# Substitutions in a minibinder against a Pyrobaculum nucleotidyltransferase domain protein

A tryptophan on an open strand edge marks this site on a nucleotidyltransferase domain protein from Pyrobaculum. Beside it lies a hydrophobic patch bordered by charged residues. All structures are computed, and each effect reported rests on a model's assessment of the interface, not on measurement.

Target sequence: MECREVVPGVLKLMECLKGRLGNFSALLTGSWARGESRGALSDVDVLIFAKPDPKAELCCWGLPYECDLIFVEPEKTRRLLEAGFIALLEGLWHGIWICRDEAASAVESAWRSFLAEHEVVRKGDYWVIRKRGRQPYNLAPG

Starting binder sequence: EEVKVRIRVVIDERGDNYAEATITDYDEEDNTVTVETIVRAGGKLRRVEIEIDADDLDDFAYEWLKEAKRILRRR

The two are predicted to dock like this:
Amino acid sequence: MECREVVPGVLKLMECLKGRLGNFSALLTGSWARGESRGALSDVDVLIFAKPDPKAELCCWGLPYECDLIFVEPEKTRRLLEAGFIALLEGLWHGIWICRDEAASAVESAWRSFLAEHEVVRKGDYWVIRKRGRQPYNLAPG
Amino acid sequence: EEVKVRIRVVIDERGDNYAEATITDYDEEDNTVTVETIVRAGGKLRRVEIEIDADDLDDFAYEWLKEAKRILRRR
């Protein structure tokens, strides 16, 4: 498991999570990943690719920021993308890997496959996702 | 242009934090629905328009509601 300190203090969070989960992949998302953070007052949003642990949020206590941990079992990545799961869309579109284990490659492969089969357009704060080969229902005029 | 189904979850008294999903179109030939989702929390608005197989609508609603609740809980 390879980790980077992409946000100040985030490796402390990763060490706590490693004690609970063992190896995992973690993807920084949200305002920090988009370069829209307002410094220490901004939440740190993290996608954790592992089985959910209901006590993992305890690892956020004592950090200089609030954090939001979102668990995605790696094998469910494609299903959640097809359901328009906002956190996963944002994470894979803008995210920065904090820690990588073998799940990260599987997740990236699912993302590339999803993009091959869907037209994904981001317009500011919204996403439009269409299956390739369908006529746009809302893209008139004309 | 007709709204067929709408689910709205509102967390605070003024309605400043909410989640909403609406079926905005149905292509009978392809059995495909278009869903617009909105989640507003913490001064941020997140919107997704997505085409899904109508047969997957229950799975979509389940996953979307779980995500919406998580986002609204965090504000």
């Amino acid at each position: 498991m390879e980790c980077r300190e992409v946000v100040p203090g985030v490796l402390k969070l990763m060490e706590c999570l490693k004690g609970r989960l063992g190896n995992f992949s973690a993807l920084l998302t949200g305002s920090w990943a988009r370069g829209e953070s307002r410094g220490a007052l901004s939440d740190v949003d993290v996608l954790i690719f592992a089985k959910p642990d209901p006590k993992a949020e305890l690892c956020c206590w004592g950090l200089p920021y609030e954090c939001d941990l979102i668990f995605v079992e790696p094998e469910k990545t494609r299903r959640l993308l097809e359901a328009g799961f906002i956190a996963l869309l944002e994470g894979l579109w803008h995210g920065i890997w904090i820690c990588r284990d073998e799940a990260a490659s599987a997740v990236e492969s699912a993302w590339r496959s999803f993009l091959a089969e869907h037209e994904v357009v981001r317009k500011g704060d919204y996403w439009v996702i269409r299956k390739r080969g369908r006529q746009p229902y809302n893209l008139a005029p004309g | 242009e007709e709204v067929k189904v709408r689910i709205r979850v509102v967390i605070d008294e003024r309605g400043d934090n909410y989640a909403e999903a609406t079926i905005t179109d149905y292509d009978e030939e392809d059995n495909t629905v278009t869903v617009e989702t909105i989640v507003r929390a913490g001064g941020k608005l997140r919107r997704v328009e997505i085409e899904i197989d109508a047969d997957d609508l229950d799975d979509f609603a389940y996953e979307w509601l779980k995500e919406a609740k998580r986002i609204l809980r965090r504000r």

The 75-residue binder pairs its fourth strand with target residues Asp125 to Ile129, which include that tryptophan, Trp127. Its helix lies across the target surface around Ala83 and Phe85. Each mutant is made from, and compared with, the reference: the best design up to that point.

## The hydrophobic patch and its borders

The first mutant changes Glu28 to Pro, Gly42 to Arg and Val48 to Met, and is predicted to perform better than the starting design. On the pairing strand, Val48 contacts target Ile86 and Trp127, while the longer Met keeps Trp127 and reaches Gly84 and Ile129. In a binder loop, Arg42 adds a salt bridge to target Asp43; position 28 makes no lasting contact either way. Fuller packing and charge pairing could both contribute. This becomes the reference.

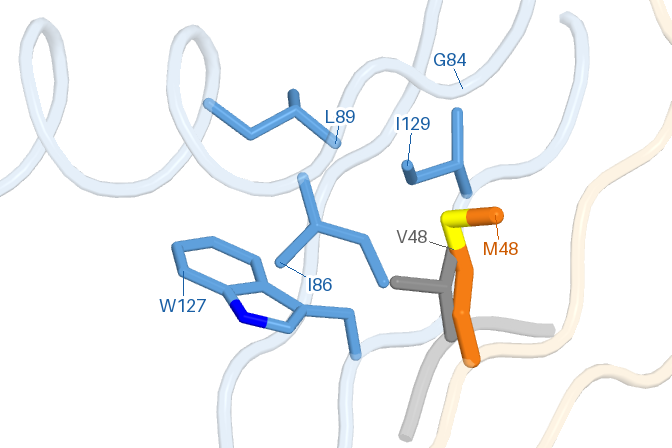
Val48 to Met near target Gly84, Ile86, Trp127 and Ile129, with the old side chain gray, the new one orange and target residues blue. Dashes in these pictures mark polar contacts in a single prediction; a bond that most other predictions lack is treated as absent in the text.

Arg47 to Lys with Glu67 to Ile moves modelled binding upward. Strand position 47 keeps its backbone pairing and its contact with target Tyr126. On the helix, Ile67 gives up the glutamate's hydrogen bonds to the target backbone but rests against Leu80 and Phe85, a plausible gain on a nonpolar surface. Binder Arg42 and Lys44 also acquire salt bridges to target Asp68 and Asp45, respectively. Both substitutions are carried forward.

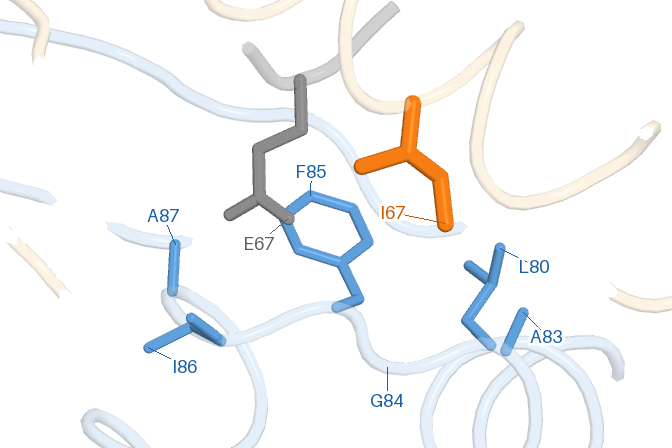
Glu67 to Ile near target Leu80, Phe85 and Ile86.

With Asp30 to Trp, Ile50 to Ala and Trp64 to Tyr, interaction is predicted to be strongly disfavoured. The model cannot place this binder reliably. In the reference, Asp30 lies against target Arg134, Ile50 against Ile129, and Trp64 only grazes Ala83 and Gly84. Alanine may leave a cavity beside the paired strands, though any of the substitutions could be responsible.

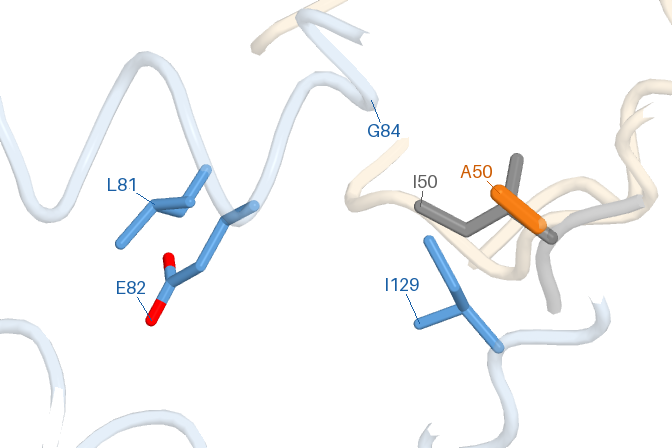
Ile50 to Ala near target Gly84 and Ile129.

## The binder helix and flanking loops

Phe60 to His with Arg70 to Lys gives computed binding that trails the reference by far. His60 stays on target Ala83 and hydrogen-bonds to its backbone. Arg70 contacts target Phe85 and the Phe71 backbone, whereas Lys turns to Glu57 and the Leu69 backbone. The binder shifts, breaking its salt bridges to target Asp45 and Asp68, and the new polar contacts apparently do not compensate.

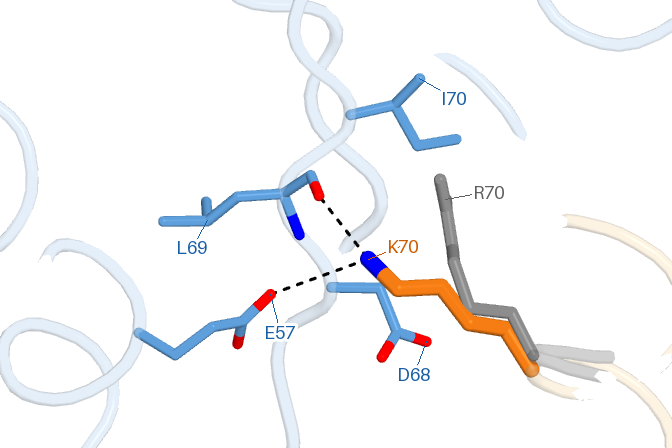
Arg70 to Lys near target Glu57, Asp68 and Leu69, with the old binder laid onto the new pose.

With Arg70 to Ser and Arg74 to Tyr, the predicted hold on the target is about unchanged, and the reference stays. Ser70 loses steady contact, and Tyr74 only brushes target Glu57 and Leu69, giving up the arginine's salt bridge to Asp68 and contact with Ile70. This end of the helix therefore seems to contribute little.

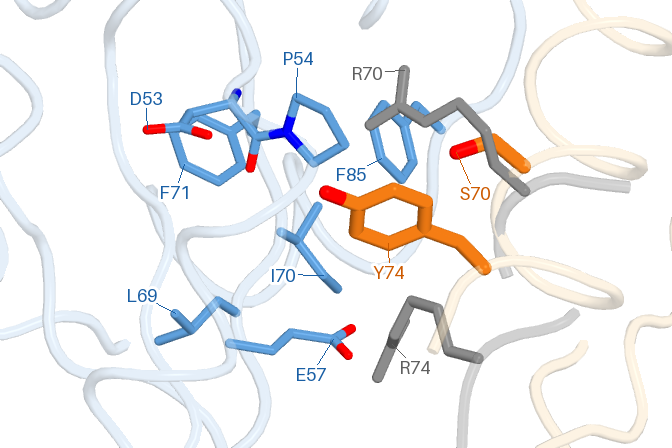
Arg70 to Ser and Arg74 to Tyr near target Glu57, Leu69, Ile70, Phe71 and Phe85.

Under Asp30 to Trp, Ile50 to His and Ile67 to Leu, predicted affinity falls sharply. Trp30 extends the loop's contact from target Arg134 to Gln135 and Pro136. However, His50 scarcely reaches target Ile129, and Leu67 keeps Phe85 but loses Leu80. Added contact at the rim seems unable to offset poorer central packing.

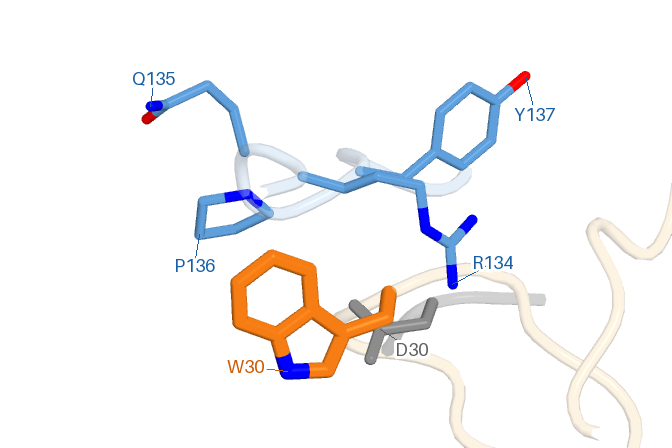
Asp30 to Trp near target Arg134, Gln135, Pro136 and Tyr137.

The mutant changing Arg42 to Glu, Lys47 to Arg and Glu63 to Gln is modelled as performing far worse than the reference. Glu42 forfeits the salt bridges to target Asp43 and Asp68, as expected of an acid facing acids. Gln63 moves from target Arg79 to Leu80, Arg47 keeps the lysine's contacts, and the binder shifts overall. Charge reversal is the likeliest cause, but is not isolated.

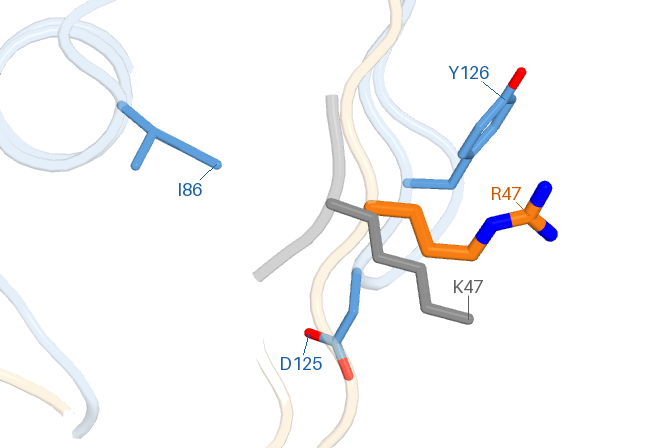
Lys47 to Arg near target Asp125 and Tyr126.

## The paired strands and their neighbours

Combining Glu49 to Tyr, Asp53 to Gln and Phe60 to Tyr sends modelled binding steeply downward. No dependable arrangement emerges. In the reference, Glu49 hydrogen-bonds to target Tyr126 and pairs through its backbone with Trp127 and Ile129, Asp53 lies at the edge of Lys131, and Phe60 covers Ala83. The bulkier side chains may fit poorly, but there are no new contacts to inspect.

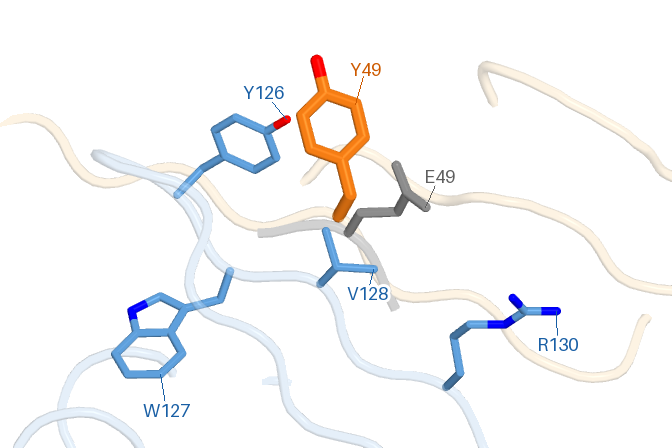
Glu49 to Tyr near target Tyr126, Val128 and Arg130.

With Glu1 to Asn, Arg46 to Lys and Lys47 to Arg, interaction is expected to be largely unaffected, so the reference stands. Position 1 has no stable target contact. Lys46 preserves the arginine's packing on target Ile86 and salt bridge to Glu90, and Arg47 still lies on Tyr126. Either long basic residue appears to serve at both strand positions.

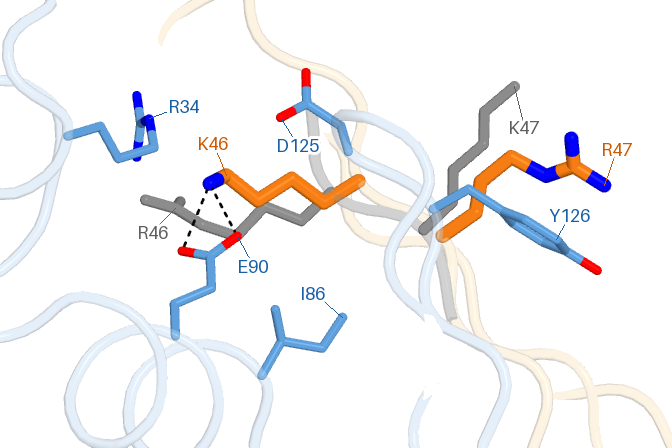
Arg46 to Lys and Lys47 to Arg near target Ile86, Glu90, Asp125 and Tyr126.

For Leu45 to Gln, Glu49 to Gln and Phe60 to Asn, computed binding lags far behind the reference. The complex is too uncertain to interpret. Leu45 has only marginal contact with target Asp125, so suspicion falls more on losing the charge at binder position 49 or the ring over target Ala83, although a disturbed fold is also possible.

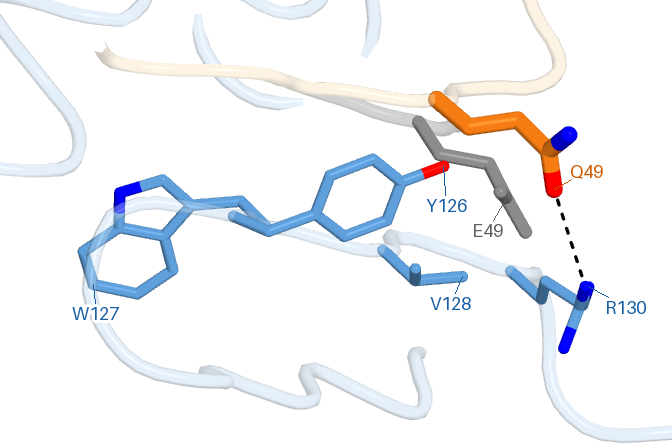
Glu49 to Gln near target Tyr126, Val128 and Arg130.

With Met48 to Gln, Phe60 to Ile and Arg70 to Glu, the predicted hold loosens greatly. Gln48 retains methionine's neighbours and hydrogen-bonds to the target Gly84 backbone, but puts an amide among hydrophobic side chains, probably at a desolvation cost. Ile60 still touches target Ala83, while Glu70 disengages. The helix also loses packing on target Leu80 and Phe85.

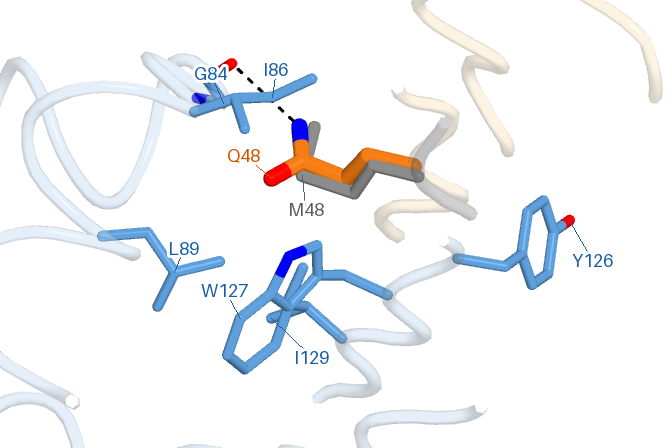
Met48 to Gln near target Gly84, Ile86, Trp127 and Ile129.

Under Arg46 to Ala, Lys47 to Ile and Glu51 to Arg, modelled affinity drops heavily. No credible placement is found. Alanine cannot keep the salt bridge to target Glu90, and Ile replaces the long chain lying on Tyr126. Glu51 pairs with target Arg134 near Arg130 and Lys131, where an arginine would probably be repelled.

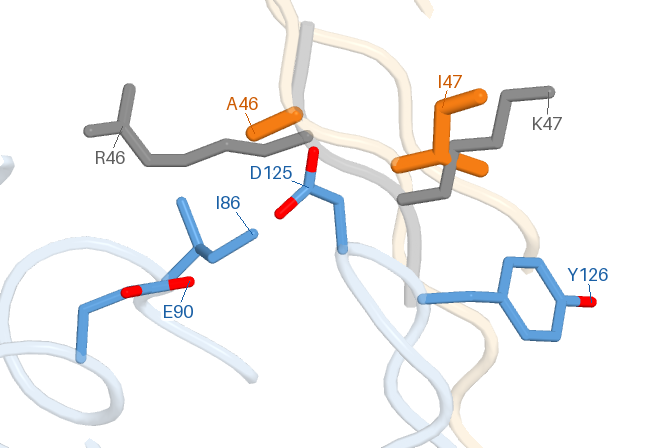
Arg46 to Ala and Lys47 to Ile near target Ile86, Glu90, Asp125 and Tyr126.

The mutant changing Arg46 to Ser, Lys47 to Arg and Arg70 to Ile is predicted to perform worse than the reference. Ser46 touches target Ile86 but loses Glu90, Arg47 preserves the strand contacts, and Ile70 disengages. Binder Lys44 also parts from target Asp45. Since earlier mutants tolerate Arg47 and the loss of contact at binder position 70, the missing salt bridges are the more likely explanation.

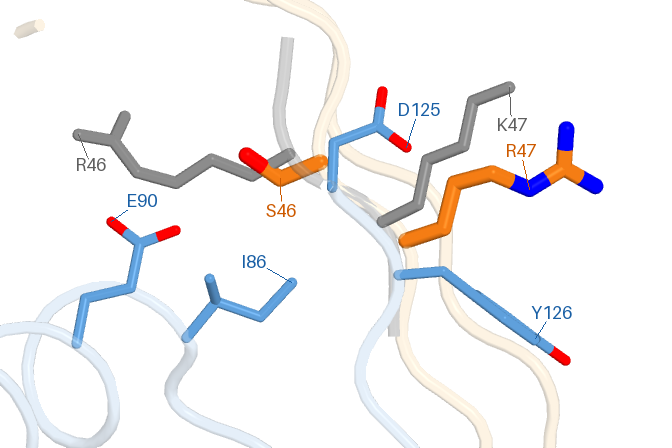
Arg46 to Ser and Lys47 to Arg near target Ile86, Glu90, Asp125 and Tyr126.

Ile50 to Val with Arg74 to Trp lowers computed binding markedly. The model settles on no trustworthy complex. Valine shortens the side chain meeting target Ile129, and tryptophan removes the salt bridge to Asp68. Tolerance of Tyr74 points toward position 50, though the larger tryptophan could itself interfere.

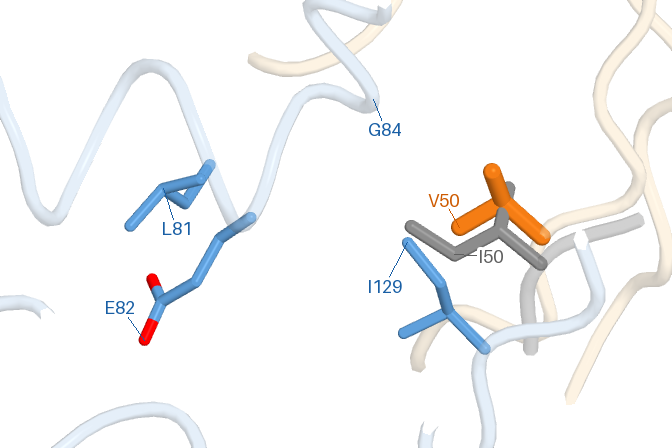
Ile50 to Val near target Gly84 and Ile129.

## The third strand and the helix centre

With Asn31 to Asp and Thr34 to Ile, interaction is predicted to be favoured. Neither original residue, both on the binder's third strand, contacts the target steadily, nor does Asp31. Ile34 packs against target Arg130, which now also forms a salt bridge with binder Glu49. The isoleucine may brace the arginine's aliphatic stem and position its charge. This becomes the reference.

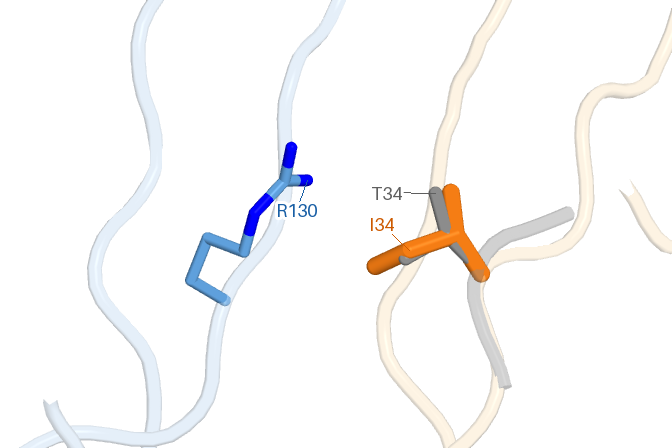
Thr34 to Ile beside target Arg130.

For Ile34 to Met, Glu36 to Asp and Ile67 to Phe, modelled binding falls far short of the reference. Met34 still meets target Arg130, but binder Glu49 no longer packs there, and Asp36 loses a slight contact with target Tyr126. Phe67 keeps target Phe85 but trades Leu80 for Ile86, and binder Arg42 releases target Asp68. Hydrophobicity alone may not suffice without the matching shape.

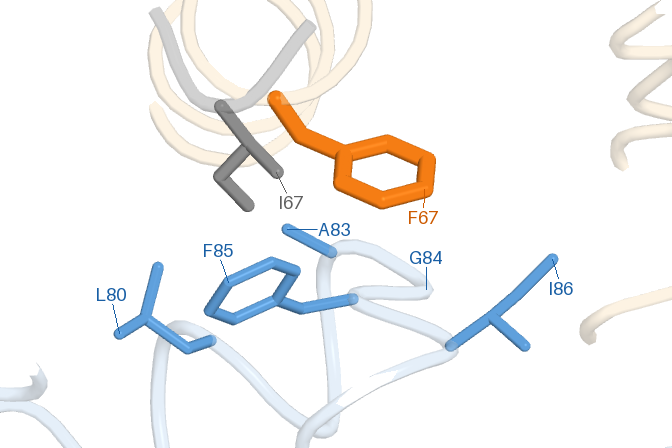
Ile67 to Phe near target Leu80, Phe85 and Ile86.

## The interface as a whole

The best design carries Glu28 to Pro, Asn31 to Asp, Thr34 to Ile, Gly42 to Arg, Arg47 to Lys, Val48 to Met and Glu67 to Ile. Its interface is modelled with confidence, and its predicted binding far exceeds that of the start.

Final binder sequence: EEVKVRIRVVIDERGDNYAEATITDYDPEDDTVIVETIVRARGKLRKMEIEIDADDLDDFAYEWLKIAKRILRRR

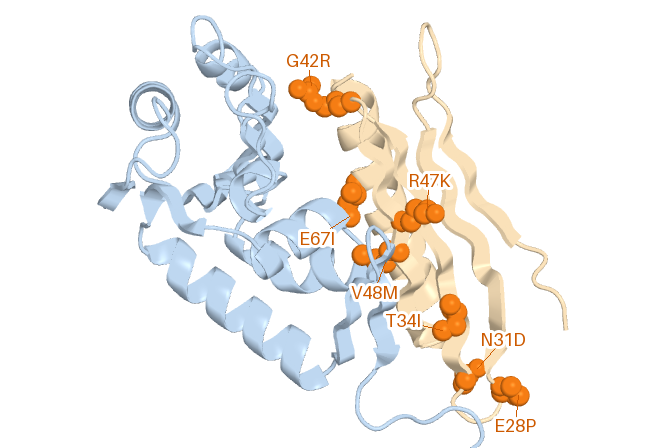
The final complex, with the target pale blue, the binder pale orange and side chains differing from the start as orange spheres.

Because every mutant combines substitutions, preferences at single positions remain inferences. The predictions favour a binder strand paired with target Trp127 and Ile129, supported by nonpolar side chains: Met48 beside Trp127, Ile50 on Ile129, Phe60 over Ala83 and Ile67 against Leu80 and Phe85.

Around this centre, they favour complementary charge. Basic residues at binder positions 42, 44 and 46 face target Asp68, Asp45 and Glu90, while binder Glu49 and Glu51, with Ile34 alongside, meet the basic stretch around target Arg130. Lys or Arg suits binder positions 46 and 47, and positions 70 and 74 tolerate some change. The modelled results argue against polar residues in the hydrophobic centre, shortening Ile50, replacing Phe60, reshaping Ile67 and reversing charge at binder position 42 or 51.